The binder covers a patch of the addiction module toxin RelE that combines an exposed strand edge, a polar loop and hydrophobic side chains from the neighbouring helices.

Target sequence: MTPRTQEKLRYAVAILETVQPIPTKFVKKLTNTDFYELRVSVDNEVRVILFAADNENINLASSVVLLNGFVKKSTKDYDKEITKAINILRRLL

Starting antibody Fv: VH: QVQLVQSGAEVKKPGSSVKVSCKASGGTFSNYGYSWVRQAPGQGLEYLGWIDAYDGRTKYNEKFKGRVTITADKSTSTAYMELSSLRSEDTAVYYCARNYRYGITPNFRGEYWGQGTMVTVSS VL: DVVMTQSPLSLPVTLGQPASISCRSSQSSPFIVRNRSKYWFQQRPGQSPRRLIYKVSNRDSGVPDRFSGSGSGTDFTLKISRVEAEDVGVYYCMQELLGLATFGQGTKLEIK

Co-folded model of the target and the binder:
């Protein structure tokens, strides 16, 4: 991951930590799943799968878990990455 | 109203096992997780682990991994905790508690507790 | 491993005076943000634990308003504005993370 991408990701995480409500530019619900995505766009469309612990509404959750990151190339990537996210969350449990 | 009723006190010898029950009412049993916490006399609270009553997944405090087994029986709405290879330091009151469940993660919040089960390990 | 450090461990208080108990969790995982799964429990002599405060600052139903919680990051505090005789007992902080709970050592509150 490039330094520019790292800096943009660091900024997006800071927004996630401090801003309420979280702007939809940074976070979007993944329809028909238990997850959200953190959105970072630099040279590529970088996504980080998020899990909102203890509340379905990420703006009300007491903790947010950052799971897997990936470069989005098509919408087909989400099925694979959501499966990875589920497996990561199960190992953490 | 939520209620967790535990089995009665037990006296055990070192090296044996104990299985404590926790019967739940006041909700759909399989929608929740169930946690176990113990407290040695004069000591603080110590978390043992949890079970998701929906799919049977468990997670244990590493200190007790290999000696503790948590199970659930949907047909009787009852969670169980079994601790094997008992030592005198396992003498404690054992509590069950109901986990809040959201999505695939049963989150412990400590809202509902059983009455406790005293387990005494002595020669 | 998460370590919960509670202070003080013994708290003698004069009736009607304020009391304050602090708790600090060890450094959080970088993969978890907005870690507000922080709780306070009271255990009166001979009783099961009772939850007082959930999610840092929310009082449970039936908890008197003289109890309040606050905190940010790894540090959080329980305050009792005016201690009453019924407040005698042991107070535990707790952090929940993905189903696993870690309790502080406990603070024994007693009337002097």
């Amino acid at each position: 991951m490039t330094p520019r991408t790292q800096e943009k990701l660091r900024y997006a995480v800071a927004i996630l930590e401090t801003v309420q409500p979280i702007p939809t530019k940074f976070v979007k619900k993944l329809t028909n799943t238990d997850f959200y995505e953190l959105r970072v766009s630099v040279d590529n469309e970088v996504r980080v799968i998020l899990f909102a612990a203890d509340n379905e509404n990420i703006n009300l959750a007491s903790s947010v878990v950052l799971l897997n990151g990936f470069v989005k190339k098509s919408t087909k990537d989400y099925d694979k990455e959501i499966t990875k996210a589920i497996n990561i969350l199960r190992r953490l449990l | 109203q939520v209620q967790l009723v535990q089995s009665g006190a037990e006296v055990k010898k070192p090296g044996s096992s104990v299985k404590v029950s926790c019967k739940a009412s006041g909700g759909t049993f399989s929608n929740y997780g169930y946690s176990w916490v113990r407290q040695a006399p004069g000591q603080g609270l110590e978390y043992l682990g949890w079970i998701d009553a929906y799919d049977g997944r468990t997670k244990y405090n590493e200190k007790f991994k290999g000696r503790v087994t948590i199970t659930a029986d949907k047909s009787t709405s009852t969670a169980y905790m079994e601790l094997s290879s008992l030592r005198s330091e396992d003498t404690a009151v054992y509590y069950c508690a109901r986990n809040y469940r959201y999505g695939i993660t049963p989150n412990f919040r400590g809202e509902y507790w059983g009455q406790g089960t005293m387990v005494t390990v002595s020669s | 491993d998460v370590v919960m450090t509670q202070s003080p461990l013994s708290l003698p208080v004069t009736l009607g005076q304020p009391a304050s108990i602090s708790c600090r969790s060890s450094q959080s995982s970088p993969f978890i943000v907005r870690n507000r799964s922080k709780y306070w429990f009271q255990q009166r002599p001979g009783q099961s634990p009772r939850r007082l405060i959930y999610k840092v600052s929310n009082r449970d139903s039936g908890v008197p308003d003289r109890f309040s919680g606050s905190g940010s990051g790894t540090d959080f505090t329980l305050k009792i504005s005016r201690v009453e005789a019924e407040d005698v007992g042991v107070y535990y902080c707790m952090q929940e993370l993905l189903g696993l709970a870690t309790f502080g050592q406990g603070t024994k509150l007693e009337i002097k």

All structures here are computed, and each change in binding reflects how a prediction model rates the variant's interface, not a measurement. Binder residues carry H: or L: for the heavy or light chain, while target residues have no prefix. Numbering runs sequentially along each chain, not by an antibody scheme.

At the start, CDR-L1 pairs its backbone with the stretch from S62 to L66. CDR-H3 spans the D54–E56 loop and the C-terminal leucines L89 and L93, and L:K55 in CDR-L2 forms a salt bridge with D54.

## Round 1: H:102 and CDR-L1

H:Y102A + L:R34S + L:N35E + L:R36Q underperforms in silico against the starting design, the first baseline. The replacements remove the ring lying against D54 and N55 and the arginine that hydrogen-bonds to the I58 backbone. The variant cannot be placed reliably, so the loss of these anchors is only a plausible cause.

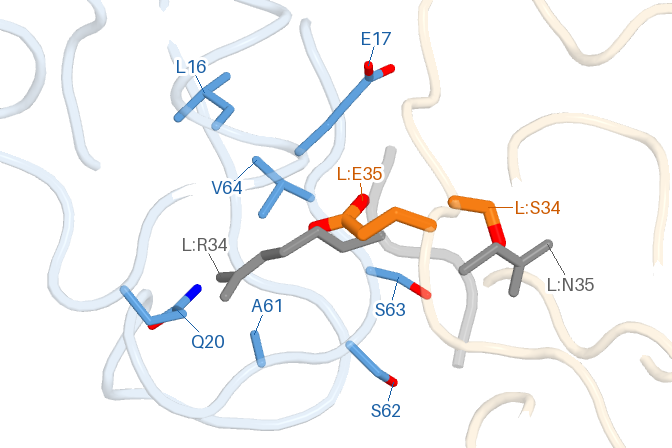
L:R34S + L:N35E near E17, S62 and S63, with old side chains in gray, new ones in orange and target residues in blue. Throughout, dashed lines are the polar contacts of just the one model drawn; the text counts only contacts that most of the models share.

## Round 2: H:105

The predicted effect of H:T105V is neutral, and the baseline stays. Valine is shaped like threonine and rests on L93 just as threonine does, suggesting that the hydroxyl matters little. Elsewhere, L:R34 and L:N35 lose hydrogen bonds to S63 without evident cost.

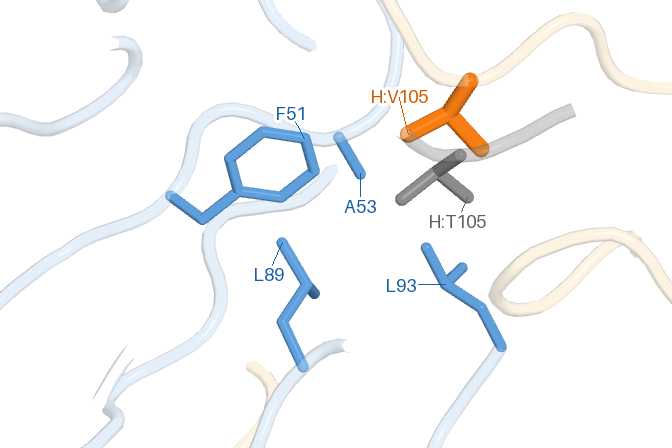
H:T105V with F51, A53, L89 and L93.

## Round 3: H:50, H:103 and L:36

H:W50V + H:G103N + L:R36L has a negative predicted effect. In the baseline, H:W50 only grazes L93, H:G103 has no lasting contact, and L:R36 lies against S62 with their backbones paired. The new binding mode is uncertain, leaving the cause unresolved.

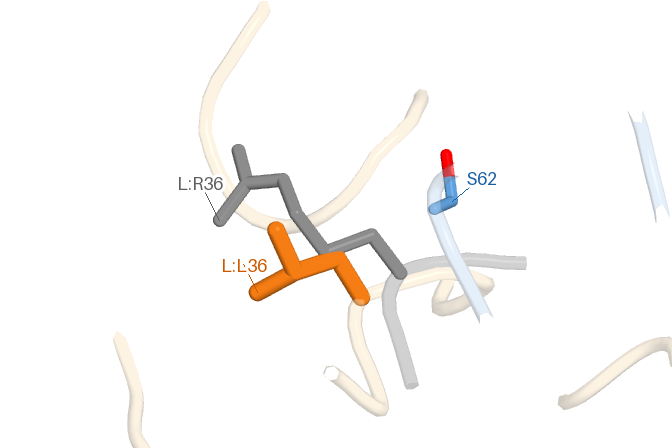
L:R36L beside S62.

## Round 4: H:104 and CDR-L1

With H:I104M + L:F31L + L:R34V + L:R36N, the design underperforms in silico. H:I104 normally meets L89, and the light-chain positions line the strand edge. No dependable structure emerges, though valine clearly cannot supply the side-chain hydrogen bond that L:R34 gives to I58.

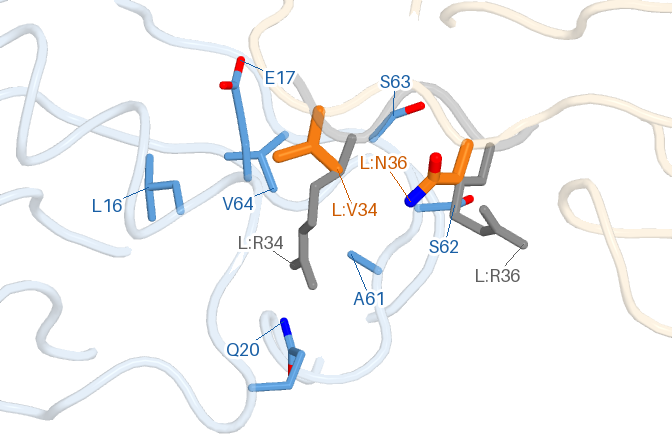
L:R34V + L:R36N near E17 and A61–V64.

## Round 5: CDR-H3, L:37 and L:55

For H:G103N + H:N107K + L:S37F + L:K55R, the predicted effect is negative. Phenylalanine puts a large ring where L:S37 hydrogen-bonds to S63, whereas arginine retains the charge that pairs L:K55 with D54. Crowding near S63 is possible, but the complex is too uncertain to show it.

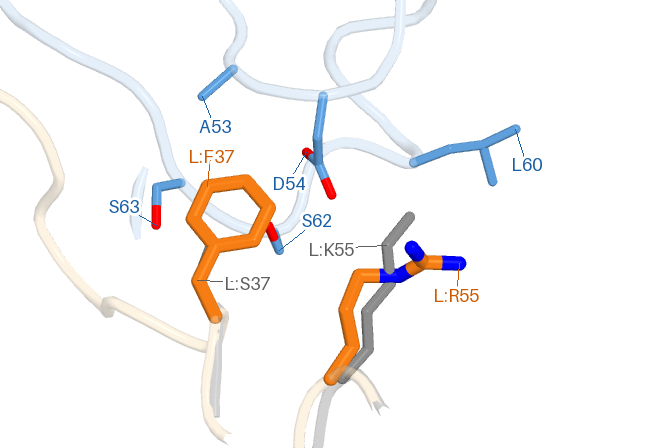
L:S37F + L:K55R, laid onto the baseline pose, near D54, S62 and S63.

## Round 6: H:104, CDR-L1 and L:99

H:I104L + L:P30F + L:R34N + L:G99S underperforms the baseline in silico. Neither L:P30 nor L:G99 has a steady contact to lose, while H:I104 touches L89 and L:R34 reaches E17 and I58. Asparagine may be too short for that reach, although no trustworthy placement is available to check.

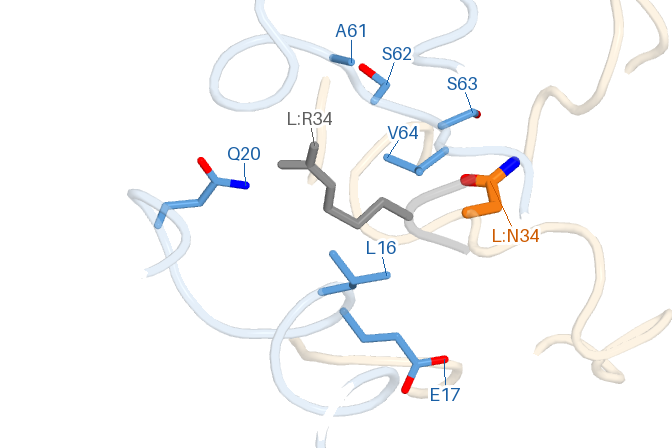
L:R34N near L16, E17 and A61–V64.

## Round 7: H:106

H:P106I outperforms in silico and becomes the baseline. Neither residue touches the target consistently. Elsewhere, H:K59 gains a hydrogen bond to the L93 backbone and L:N35 loses its bond to S63. The benefit appears indirect: removing proline's backbone constraint may let CDR-H3 settle differently.

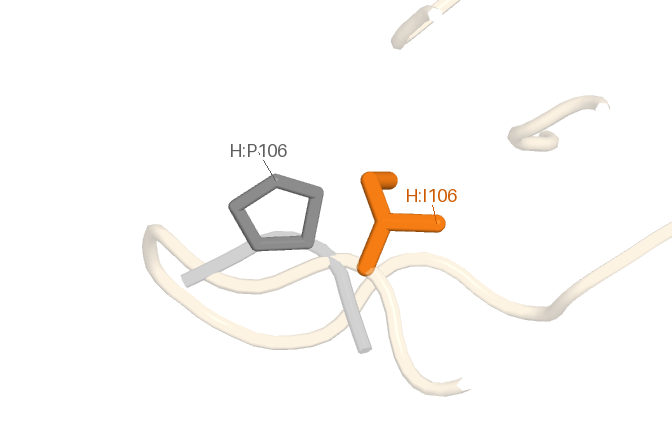
H:P106I, with no target residue close enough to draw.

## Round 8: H:103, L:30 and L:55

The predicted effect of H:G103L + L:P30L + L:K55V is positive, and all three carry forward. Previously idle positions now engage the target, with H:L103 against D34 and F51 and L:L30 against L92. L:V55 gives up the D54 salt bridge and only skims S62. The added nonpolar contact probably outweighs that loss, but the contributions cannot be separated.

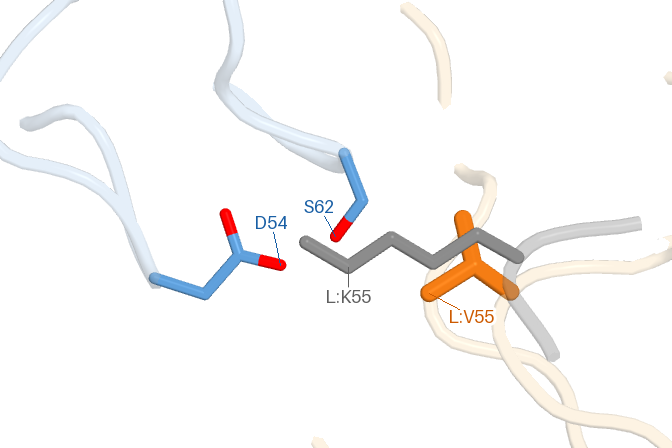
L:K55V beside D54 and S62.

## Round 9: L:31

L:F31M performs about as well as the baseline in silico and is not kept. Both residues hydrogen-bond to L66 through the backbone, which may explain why the side chain makes little difference.

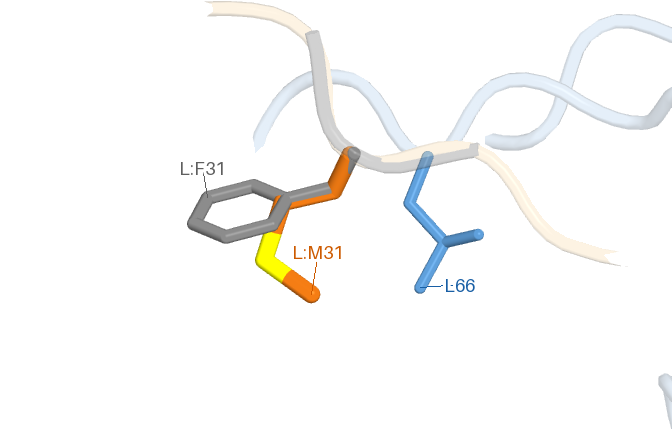
L:F31M beside L66.

## Round 10: H:59, H:102 and L:36

H:K59V + H:Y102R + L:R36E has a strongly negative predicted effect. H:Y102 lies along the whole F51–E56 stretch, bonding to the backbone of A52, N55 and E56. Arginine retains only the A52 bond and contact with F51 and E56. H:V59 still touches L93 but cannot make lysine's bonds to the L92 and L93 backbone. Since L:E36 keeps its hold on S62, losing just a bond to S63, the heavy-chain losses seem the likelier cause.

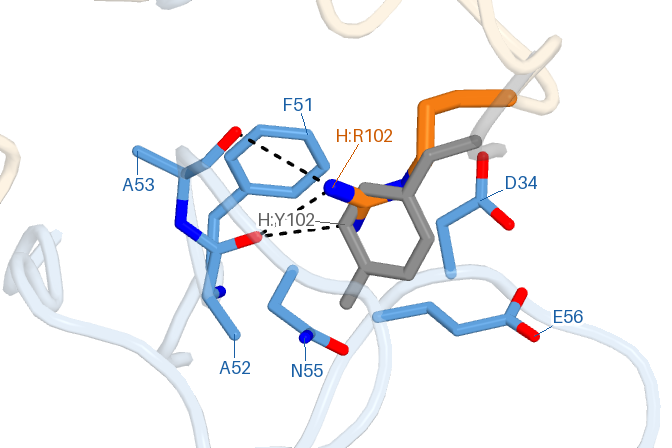
H:Y102R with D34, F51, A52, N55 and E56, the old binder laid onto the new pose.

## Round 11: H:107 and CDR-L1

In silico, H:N107V + L:F31Y + L:V33T + L:R34F underperforms. L:F34 makes broad contact but cannot replace arginine's hydrogen bonds to the backbone of L16, I58 and A61. L:T33 brings a hydroxyl between L16 and L66 and loses packing against E17 and V64. H:V107 still meets D54, and L:Y31 adds contact with V65 and L92, apparently too little to compensate.

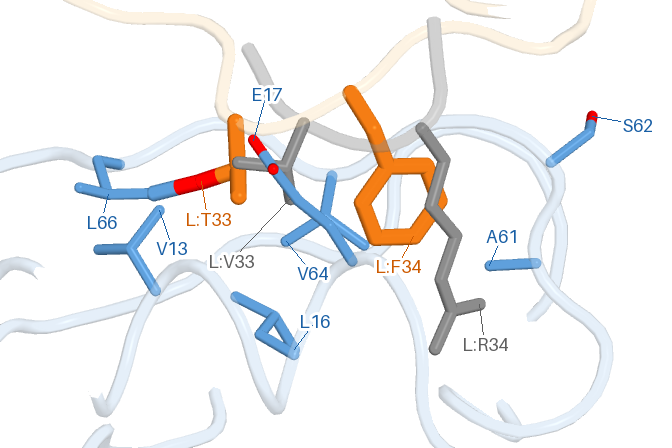
L:R34F + L:V33T among L16, E17, V64 and L66.

## Round 12: L:32, L:37 and L:55

The predicted effect of L:I32L + L:S37N + L:V55Y is negative. L:L32 gains contact with V65 and L:Y55 hydrogen-bonds to D54, but L:N37 drops serine's bonds to S62 and S63. The salt bridge from H:R109 to D54 also goes, as does the bond from H:K59 to L92. These polar losses may exceed the gains.

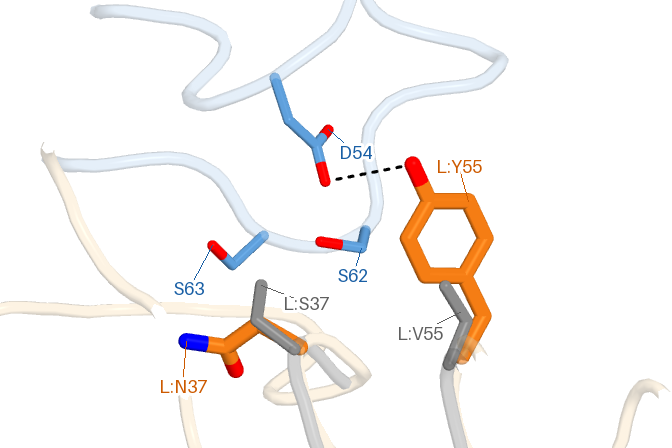
L:S37N + L:V55Y near D54, S62 and S63.

## Round 13: CDR-H3 and CDR-L1

H:I104L + H:T105I + L:F31H + L:V33I underperforms in silico by a wide margin. H:I105 and L:H31 preserve their predecessors' contacts, and L:I33 additionally reaches V13. The clearest loss is at H:104, where leucine no longer holds L89 or L93. This suggests that shape matters there as well as hydrophobicity, though the replacement is not tested alone.

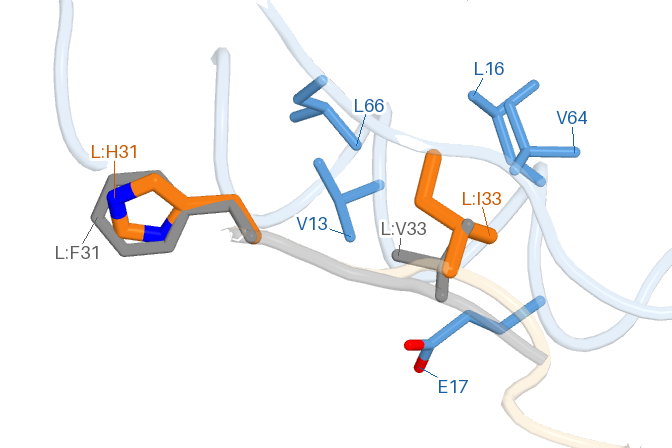
L:V33I + L:F31H with V13, L16, V64 and L66.

## Round 14: CDR-H3, L:31 and L:55

H:I104F + H:R109Y + L:F31M + L:V55K outperforms in silico, and the whole set enters the baseline. H:F104 keeps L89 and L93 and extends to F51, a hydrophobic cluster well suited to an aromatic ring. H:Y109 gives up arginine's bonds to D54, while the restored L:K55 supplies a salt bridge there. L:M31 adds packing against L66, but it is neutral alone in round 9, so the gain more likely involves the others.

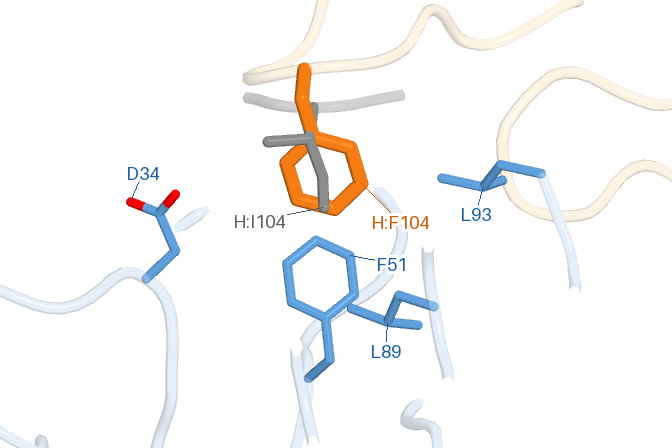
H:I104F among D34, F51, L89 and L93.

## Round 15: H:102, CDR-L1 and L:97

For H:Y102G + L:I32L + L:V33A + L:L97D, the predicted effect is sharply negative. Glycine removes the side chain spanning F51–E56, alanine shrinks the one seated among L16, V64 and L66, and aspartate places a charge where leucine meets V65. Any of these could hurt, and the variant has no well-defined binding mode to distinguish them.

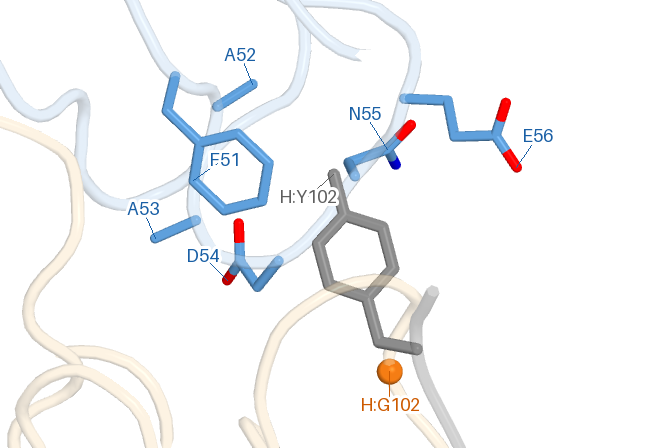
H:Y102G, laid onto the baseline pose, along F51–E56.

## Round 16: H:107, L:30, L:33 and L:34

H:N107G + L:L30F + L:V33I + L:R34H greatly underperforms in silico. In the baseline, H:N107 bonds to the A53 backbone and L:R34 to that of L16, I58 and A61. Glycine and histidine probably cannot reproduce this, and larger residues at L:30 and L:33 may crowd the strand. The new arrangement is too uncertain to confirm either idea.

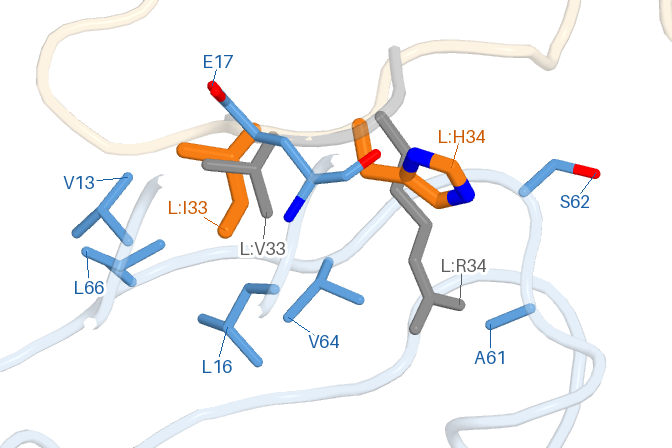
L:R34H + L:V33I near L16, E17, A61 and V64.

## The resulting design

The best design comes from round 14: VH: QVQLVQSGAEVKKPGSSVKVSCKASGGTFSNYGYSWVRQAPGQGLEYLGWIDAYDGRTKYNEKFKGRVTITADKSTSTAYMELSSLRSEDTAVYYCARNYRYLFTINFYGEYWGQGTMVTVSS VL: DVVMTQSPLSLPVTLGQPASISCRSSQSSLMIVRNRSKYWFQQRPGQSPRRLIYKVSNRDSGVPDRFSGSGSGTDFTLKISRVEAEDVGVYYCMQELLGLATFGQGTKLEIK

It carries H:G103L + H:I104F + H:P106I + H:R109Y + L:P30L + L:F31M and far outperforms the start in silico. Its interface is predicted with moderate confidence.

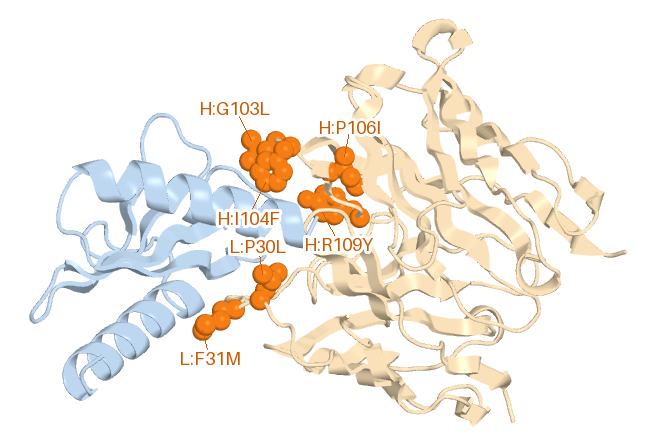
The final complex, with the target in pale blue, the binder in pale orange and side chains that differ from the start as orange spheres.

## What RelE wants from a binder

The predictions favor a CDR-L1 backbone paired with S62–L66, supported by a compact hydrophobic valine at L:33, an arginine at L:34 to reach backbone carbonyls, and a small serine at L:37. Across the polar loop, they favor tyrosine at H:102 and a positive partner for D54, from L:K55 or H:R109. Around F51, V65 and the C-terminal leucines, they favor hydrophobic coverage: phenylalanine at H:104 and leucines at H:103, L:30, L:97 and L:98, with H:K59 bonding to the terminal backbone. Isoleucine is preferred to proline at H:106, while L:31 accepts phenylalanine or methionine and H:105 threonine or valine.

Most replacements come in groups, so the cautions are patterns rather than isolated effects. Every variant that alters H:Y102, L:V33, L:R34, L:R36 or L:S37 underperforms in silico. The predictions argue against disturbing those residues, placing charge against V65, or trading hydrogen bonds to the target's backbone for extra bulk.